The target is a DUF3876 domain-containing protein from Bacteroidales, and the binder was a nanobody. All structures and effects on binding described here were computed, not measured in a laboratory.

Target sequence: MGNERMILSPDSLAGGWESLDGSPDFYIFRDSSGDYRLLAYSLDAEYGRGSFSLYRIDGDGEGCHIRIGTKECRFMSEGCPHTLHVMGWGRYMRN

Starting nanobody: EVQLVESGGGVVQPGGSLRLSCAASGFTVSTYTMNWYRQAAGIERELIASINSNGNTGYVDSVKGRFTISRDNSENTMYLQMNSLRAEDTGLYYCASRPSLFADFGNRKPYWGQGTLVTVSS

Numbering is sequential along each chain, with no antibody scheme applied. The site lay mostly on the target's strands, combining acidic Glu18 and Asp25 with hydrophobic Leu20 and Met93 and aromatic Tyr41 and Phe52. The starting nanobody's CDR3 covered the acidic and aromatic residues, CDR1 also reached Glu18, and CDR2 lay against the target's C-terminal stretch. Each trial was compared with the baseline, the best design up to that point.

## Trial 1: N35Y

There was reason to expect that N35Y made binding much weaker. Asn35 in CDR1 had no persistent target contact, and the tyrosine variant could not be placed reliably. The contacts did not explain this, though a large ring may have crowded neighbouring residues. Asn35 stayed.

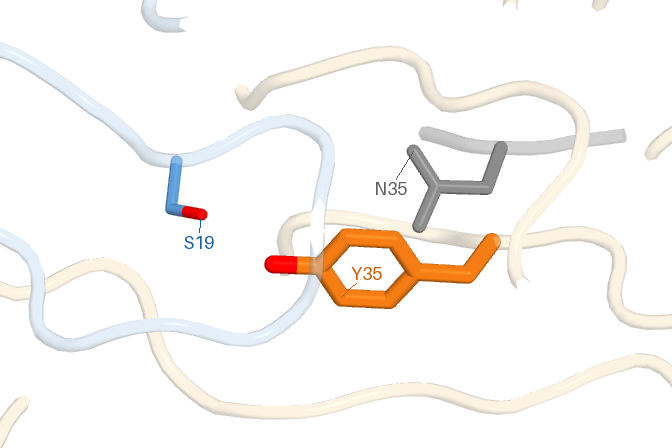
N35Y near target Ser19, with the old side chain gray, the new one orange and the target blue. Only one of the repeated predictions is pictured each time, with dashes for its possible hydrogen bonds; the description keeps to bonds found in a majority of the models.

## Trial 2: L101I and R108K

After L101I and R108K, the predicted affinity was about the same. In CDR3, Leu101 had rested against target Tyr41 and Phe52, whereas isoleucine met only Tyr41. Neither arginine nor lysine at 108 engaged the target consistently. Both changes preserved the side chain's general character, and neither was kept.

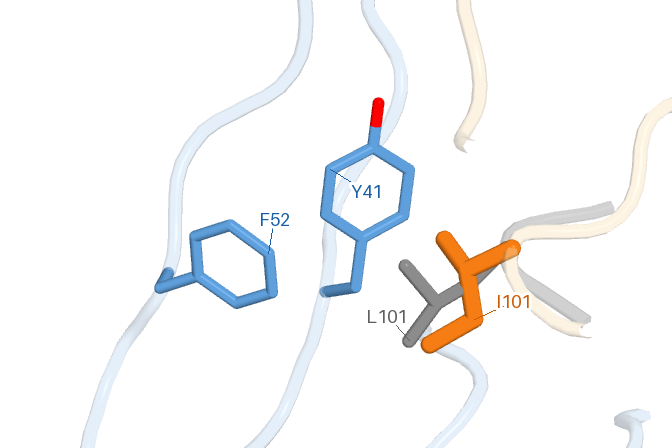
L101I with target Tyr41 and Phe52.

## Trial 3: N52S

Given N52S, the nanobody was predicted to bind worse. Asn52 in CDR2 had lain against target Met93 and hydrogen-bonded to Glu18 and the Arg94 backbone. The serine variant had no dependable binding mode, perhaps because the shorter side chain could not span those partners. It was set aside.

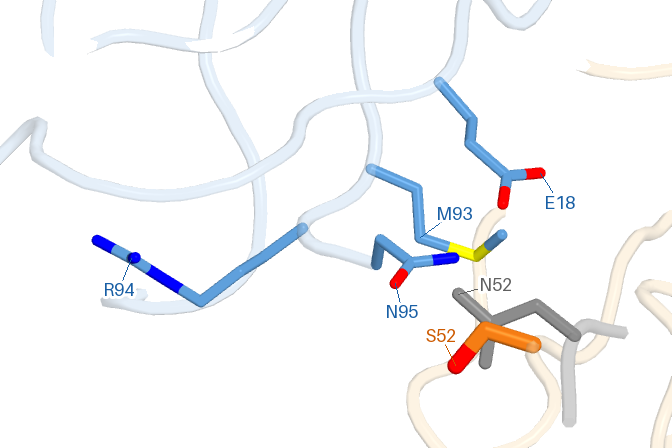
N52S with target Glu18, Met93, Arg94 and Asn95.

## Trial 4: R98S and S100Y

R98S with S100Y was expected to weaken binding greatly. In CDR3, Arg98 had formed salt bridges with target Glu18 and Asp25 and a hydrogen bond to the Ser19 backbone, while the binder's Ser100 bonded to Glu18. The variant's placement was uncertain. Lost charge, added bulk or both could have been responsible, and the pair was dropped.

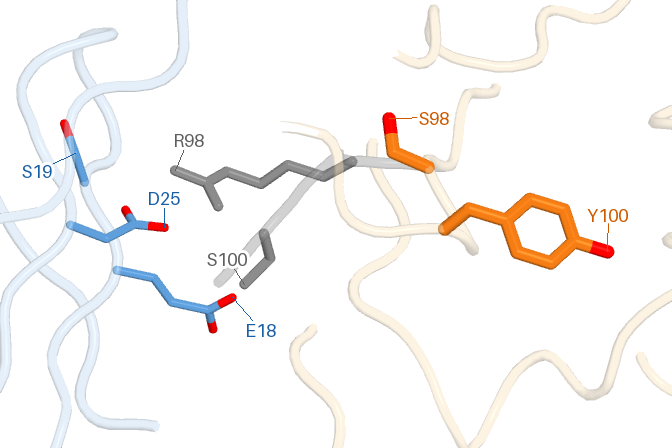
R98S and S100Y laid onto the baseline pose, with target Glu18, Ser19 and Asp25.

## Trial 5: G58Y

After G58Y, the computed affinity was higher. Gly58 in CDR2 had only grazed target Leu20 and Met93. Tyrosine packed against Leu20 and Arg91 and hydrogen-bonded to the latter. Covering this surface apparently outweighed two losses: the contact of binder Ser50 with target Met93, and the salt bridge from binder Asp61 to target Arg91. This variant became the baseline.

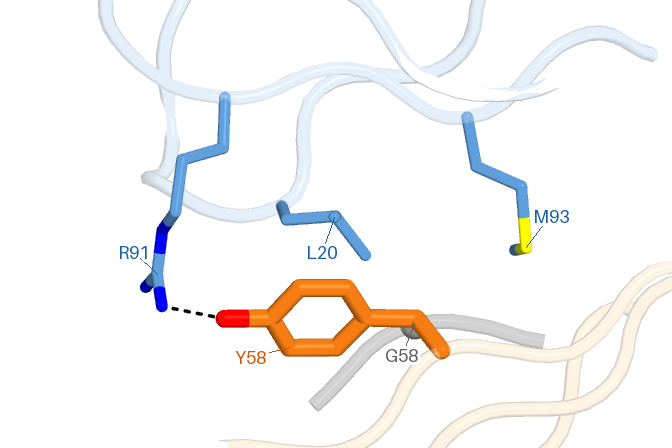
G58Y with target Leu20, Arg91 and Met93.

## Trial 6: N52K and S53T

With N52K and S53T, the nanobody was predicted to bind far worse. Binder Asn52 had contacted target Met93 and the Arg94 backbone, while its neighbour Ser53 merely brushed target Asn95. No convincing complex emerged. Lysine may have been too long for that backbone hydrogen bond, though the threonine's effect could not be separated. Neither was retained.

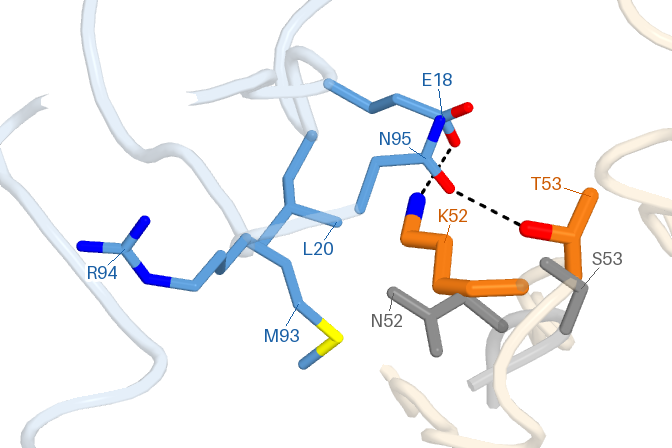
N52K and S53T with target Glu18, Leu20, Met93, Arg94 and Asn95.

## Trial 7: N52Y

There was reason to expect much weaker binding from N52Y. The variant found no reliable position on the target. A ring might seem a good partner for target Met93, but it probably could not fit where the compact amide had bonded to the Arg94 backbone. The baseline kept Asn52.

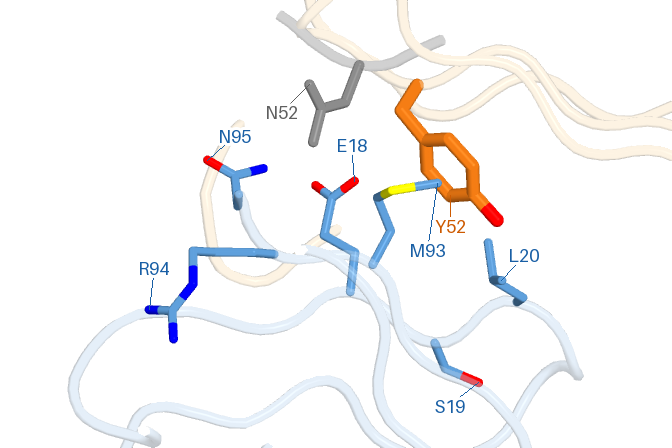
N52Y with target residues including Glu18, Met93 and Arg94.

## Trial 8: Y32S

After Y32S, the modelled affinity was essentially unchanged. Neither residue at this CDR1 position made lasting target contact. CDR3 contacts shifted: among other exchanges, the Leu101 backbone replaced Ser100 as a partner of target Glu18, and binder Phe102 gained target Tyr27. The ring at 32 seemed dispensable, but the baseline stood.

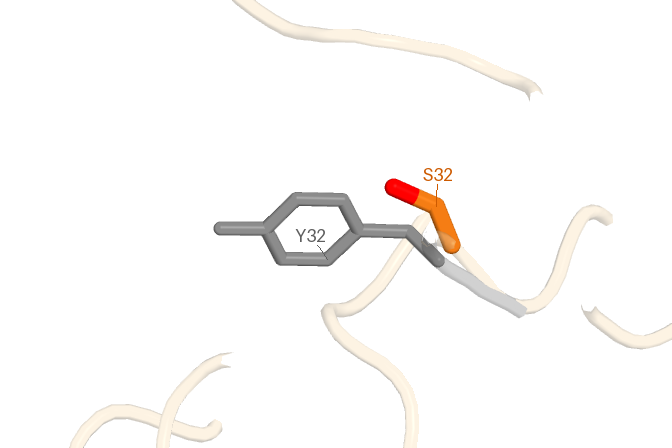
Y32S, with no target residue close enough to draw.

## Trial 9: N56R

Given N56R, the nanobody was expected to bind better. Asn56 in CDR2 had packed against target His82 and Met93 and hydrogen-bonded to the Arg94 backbone. Arginine gave up that bond but packed against all three residues. No salt bridge appeared, so its long side chain probably helped by covering more surface. R56 joined Y58 as a retained change, putting Arg56 in the baseline.

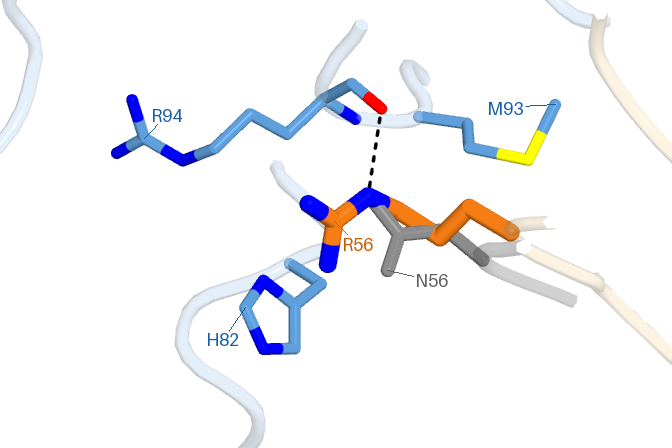
N56R with target His82, Met93 and Arg94.

## Trial 10: N52D and S100T

N52D with S100T was expected to make binding far weaker. Binder Asn52 had bonded to the target's Arg94 backbone, and binder Ser100 to target Glu18; the variant's contacts could not be assigned. Aspartate lacks the amide's hydrogen-bond donor and would bring negative charge near Glu18, while threonine's methyl might crowd CDR3. Either could have contributed, and both were discarded.

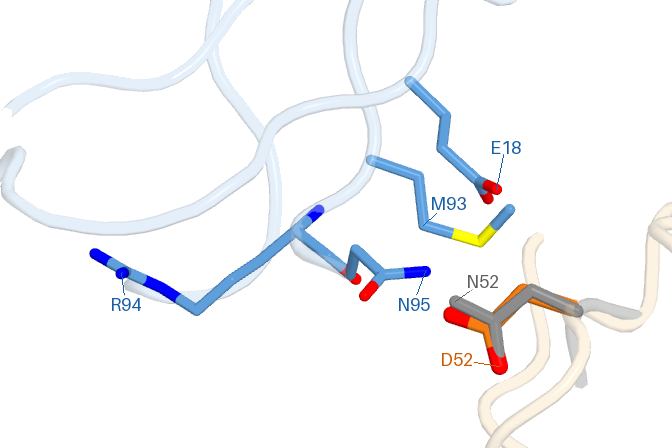
N52D laid onto the baseline pose, with target Glu18, Met93, Arg94 and Asn95.

## Trial 11: F105L and P110K

After F105L and P110K, the predicted affinity was much higher. Leu105 in CDR3 kept phenylalanine's packing against target Tyr41 and Phe52 and added a hydrogen bond from its own backbone to Tyr41. Binder Lys110 just reached target Gly22, where proline had made no regular contact.

Nearby, binder Leu101 traded contacts with target Tyr41 and Asp25 for packing against Gly16 and a backbone bond to Glu18. Binder Arg98 also settled against Glu18, while Ser100 lost its bond there. The loop seemed to have reseated, though neither change could be credited alone. Both entered the baseline.

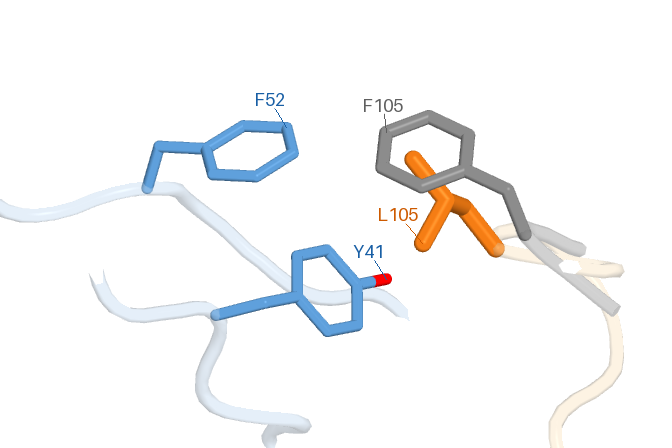
F105L with target Tyr41 and Phe52.

## Trial 12: L105H

With L105H, the nanobody was predicted to bind much worse. Histidine held neither leucine's packing against target Tyr41 and Phe52 nor its backbone hydrogen bond, and binder Leu101 reverted to its earlier contacts. A polar ring probably suited this aromatic patch less than hydrophobic leucine or phenylalanine did. Leu105 stayed.

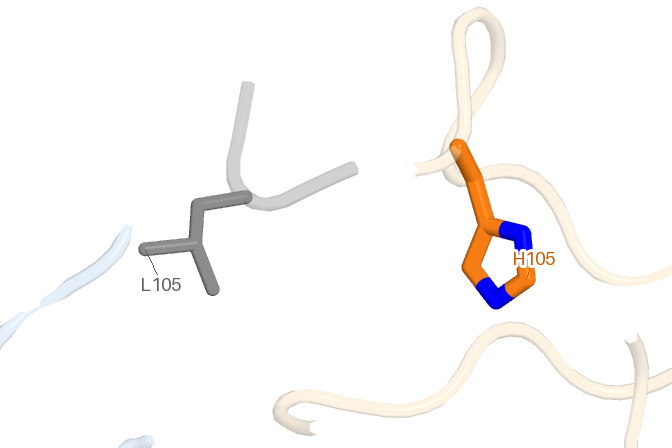
L105H, with the old binder laid onto the new pose and no target residue close enough to draw.

## Trial 13: S50D and N52P

There was reason to expect that S50D with N52P weakened binding greatly. Binder Ser50 had skimmed target Leu20 and Met93, and binder Asn52 had held Met93 and the Arg94 backbone. The variant could not be positioned with confidence. A charge beside hydrophobic residues, or a proline that restricts the backbone and donates no hydrogen bond, could each explain this. Neither was adopted.

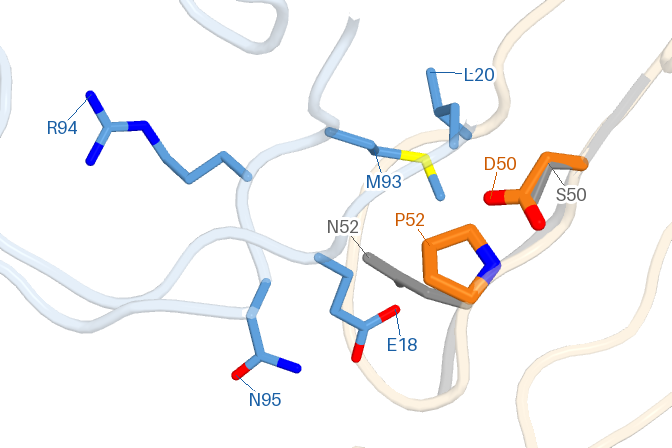
S50D and N52P laid onto the baseline pose, with target residues including Leu20, Met93 and Arg94.

## Trial 14: T33Y

After T33Y, the computed affinity was much lower. Thr33 in CDR1 had hydrogen-bonded to target Glu18; tyrosine instead bonded to the Ser19 backbone and leaned on Met93. Binder Arg98 lost its packing against target Glu18, as did binder Leu101 against target Asp25 and Asn95. The ring apparently made its contacts at CDR3's expense, and Thr33 remained.

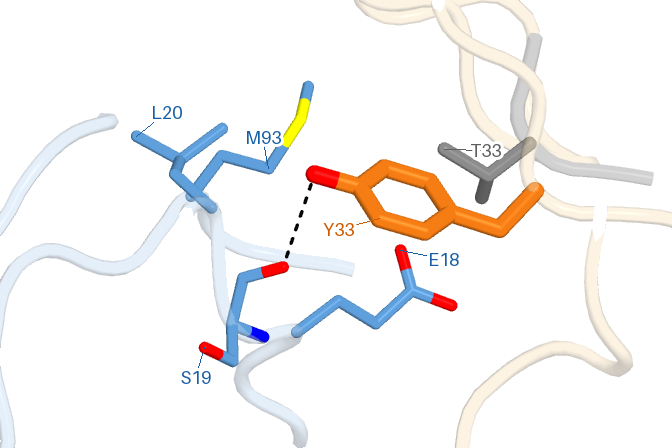
T33Y with target Glu18, Ser19, Leu20 and Met93.

## Trial 15: Y58W

Given Y58W, the nanobody was expected to bind about as well. In this baseline, Tyr58 lay against target Leu20 and Thr83 and hydrogen-bonded to Arg91. Tryptophan packed against Leu20 and Arg91 without that bond, suggesting that aromatic coverage mattered more than the hydroxyl. Tyr58 was retained.

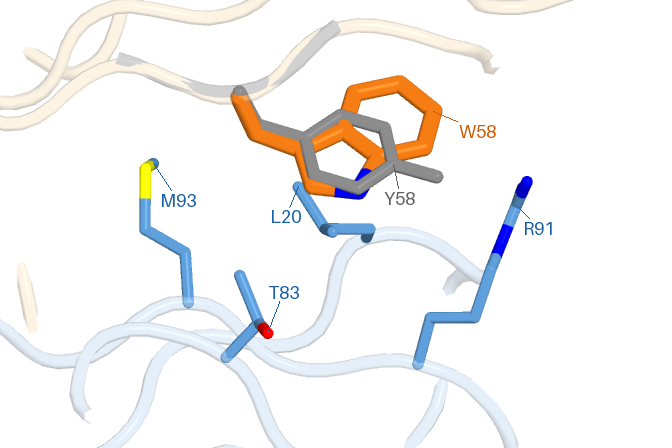
Y58W with target Leu20, Thr83, Arg91 and Met93.

## Trial 16: R98L and S100H

R98L with S100H was expected to make binding much weaker. Binder Arg98 had engaged target Glu18, the Ser19 backbone and, through a salt bridge, Asp25, while binder Ser100 hardly reached Glu18. The variant gave no trustworthy complex. Leucine could not replace arginine's polar contacts, but histidine's bulk may also have hurt. The baseline was unchanged.

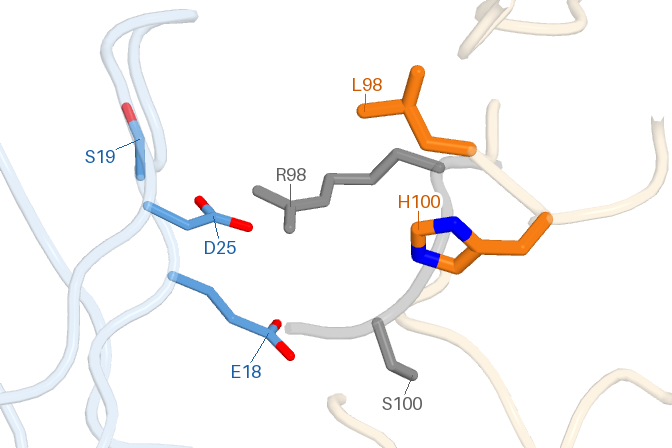
R98L and S100H laid onto the baseline pose, with target Glu18, Ser19 and Asp25.

## What the predictions favor

The best design came from trial 11 and carried G58Y, N56R, F105L and P110K. It was predicted to bind far better than the start, with a confidently modelled interface.

Final nanobody: EVQLVESGGGVVQPGGSLRLSCAASGFTVSTYTMNWYRQAAGIERELIASINSNGRTYYVDSVKGRFTISRDNSENTMYLQMNSLRAEDTGLYYCASRPSLFADLGNRKKYWGQGTLVTVSS

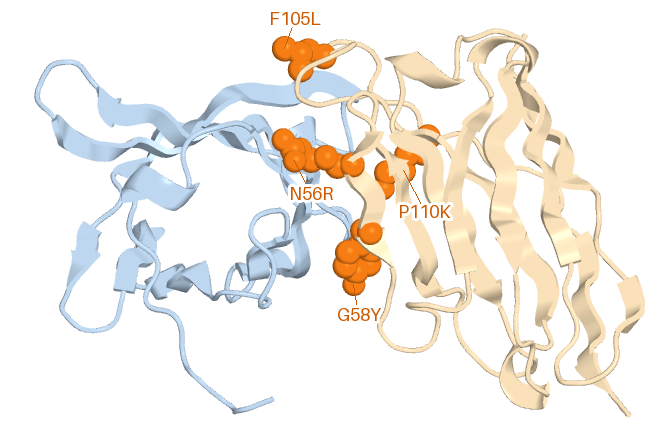
The final complex, with the target pale blue, the binder pale orange and side chains that differ from the start as orange spheres.

At the target's acidic Glu18 and Asp25, the predictions favored a binder with a small hydroxyl residue at 33 and arginine at 98, although Arg98 was only ever replaced together with Ser100. Binder Arg108 also paired with Asp25 in the final complex. Hydrophobic residues carried much of the remaining CDR3 interface, with Leu101 beside target Gly16, and binder Phe102 and Leu105 on target Tyr41 and Phe52. In CDR2, the preference was for asparagine at 52 against the target's Arg94 backbone, a long arginine at 56 over target His82, and an aromatic ring at 58 over target Leu20.

The predictions argued against tyrosine at binder positions 33 and 35, histidine at 105, and every tested replacement of Asn52, alone or paired. They also disfavored removing the charge at 98 while enlarging the side chain at 100.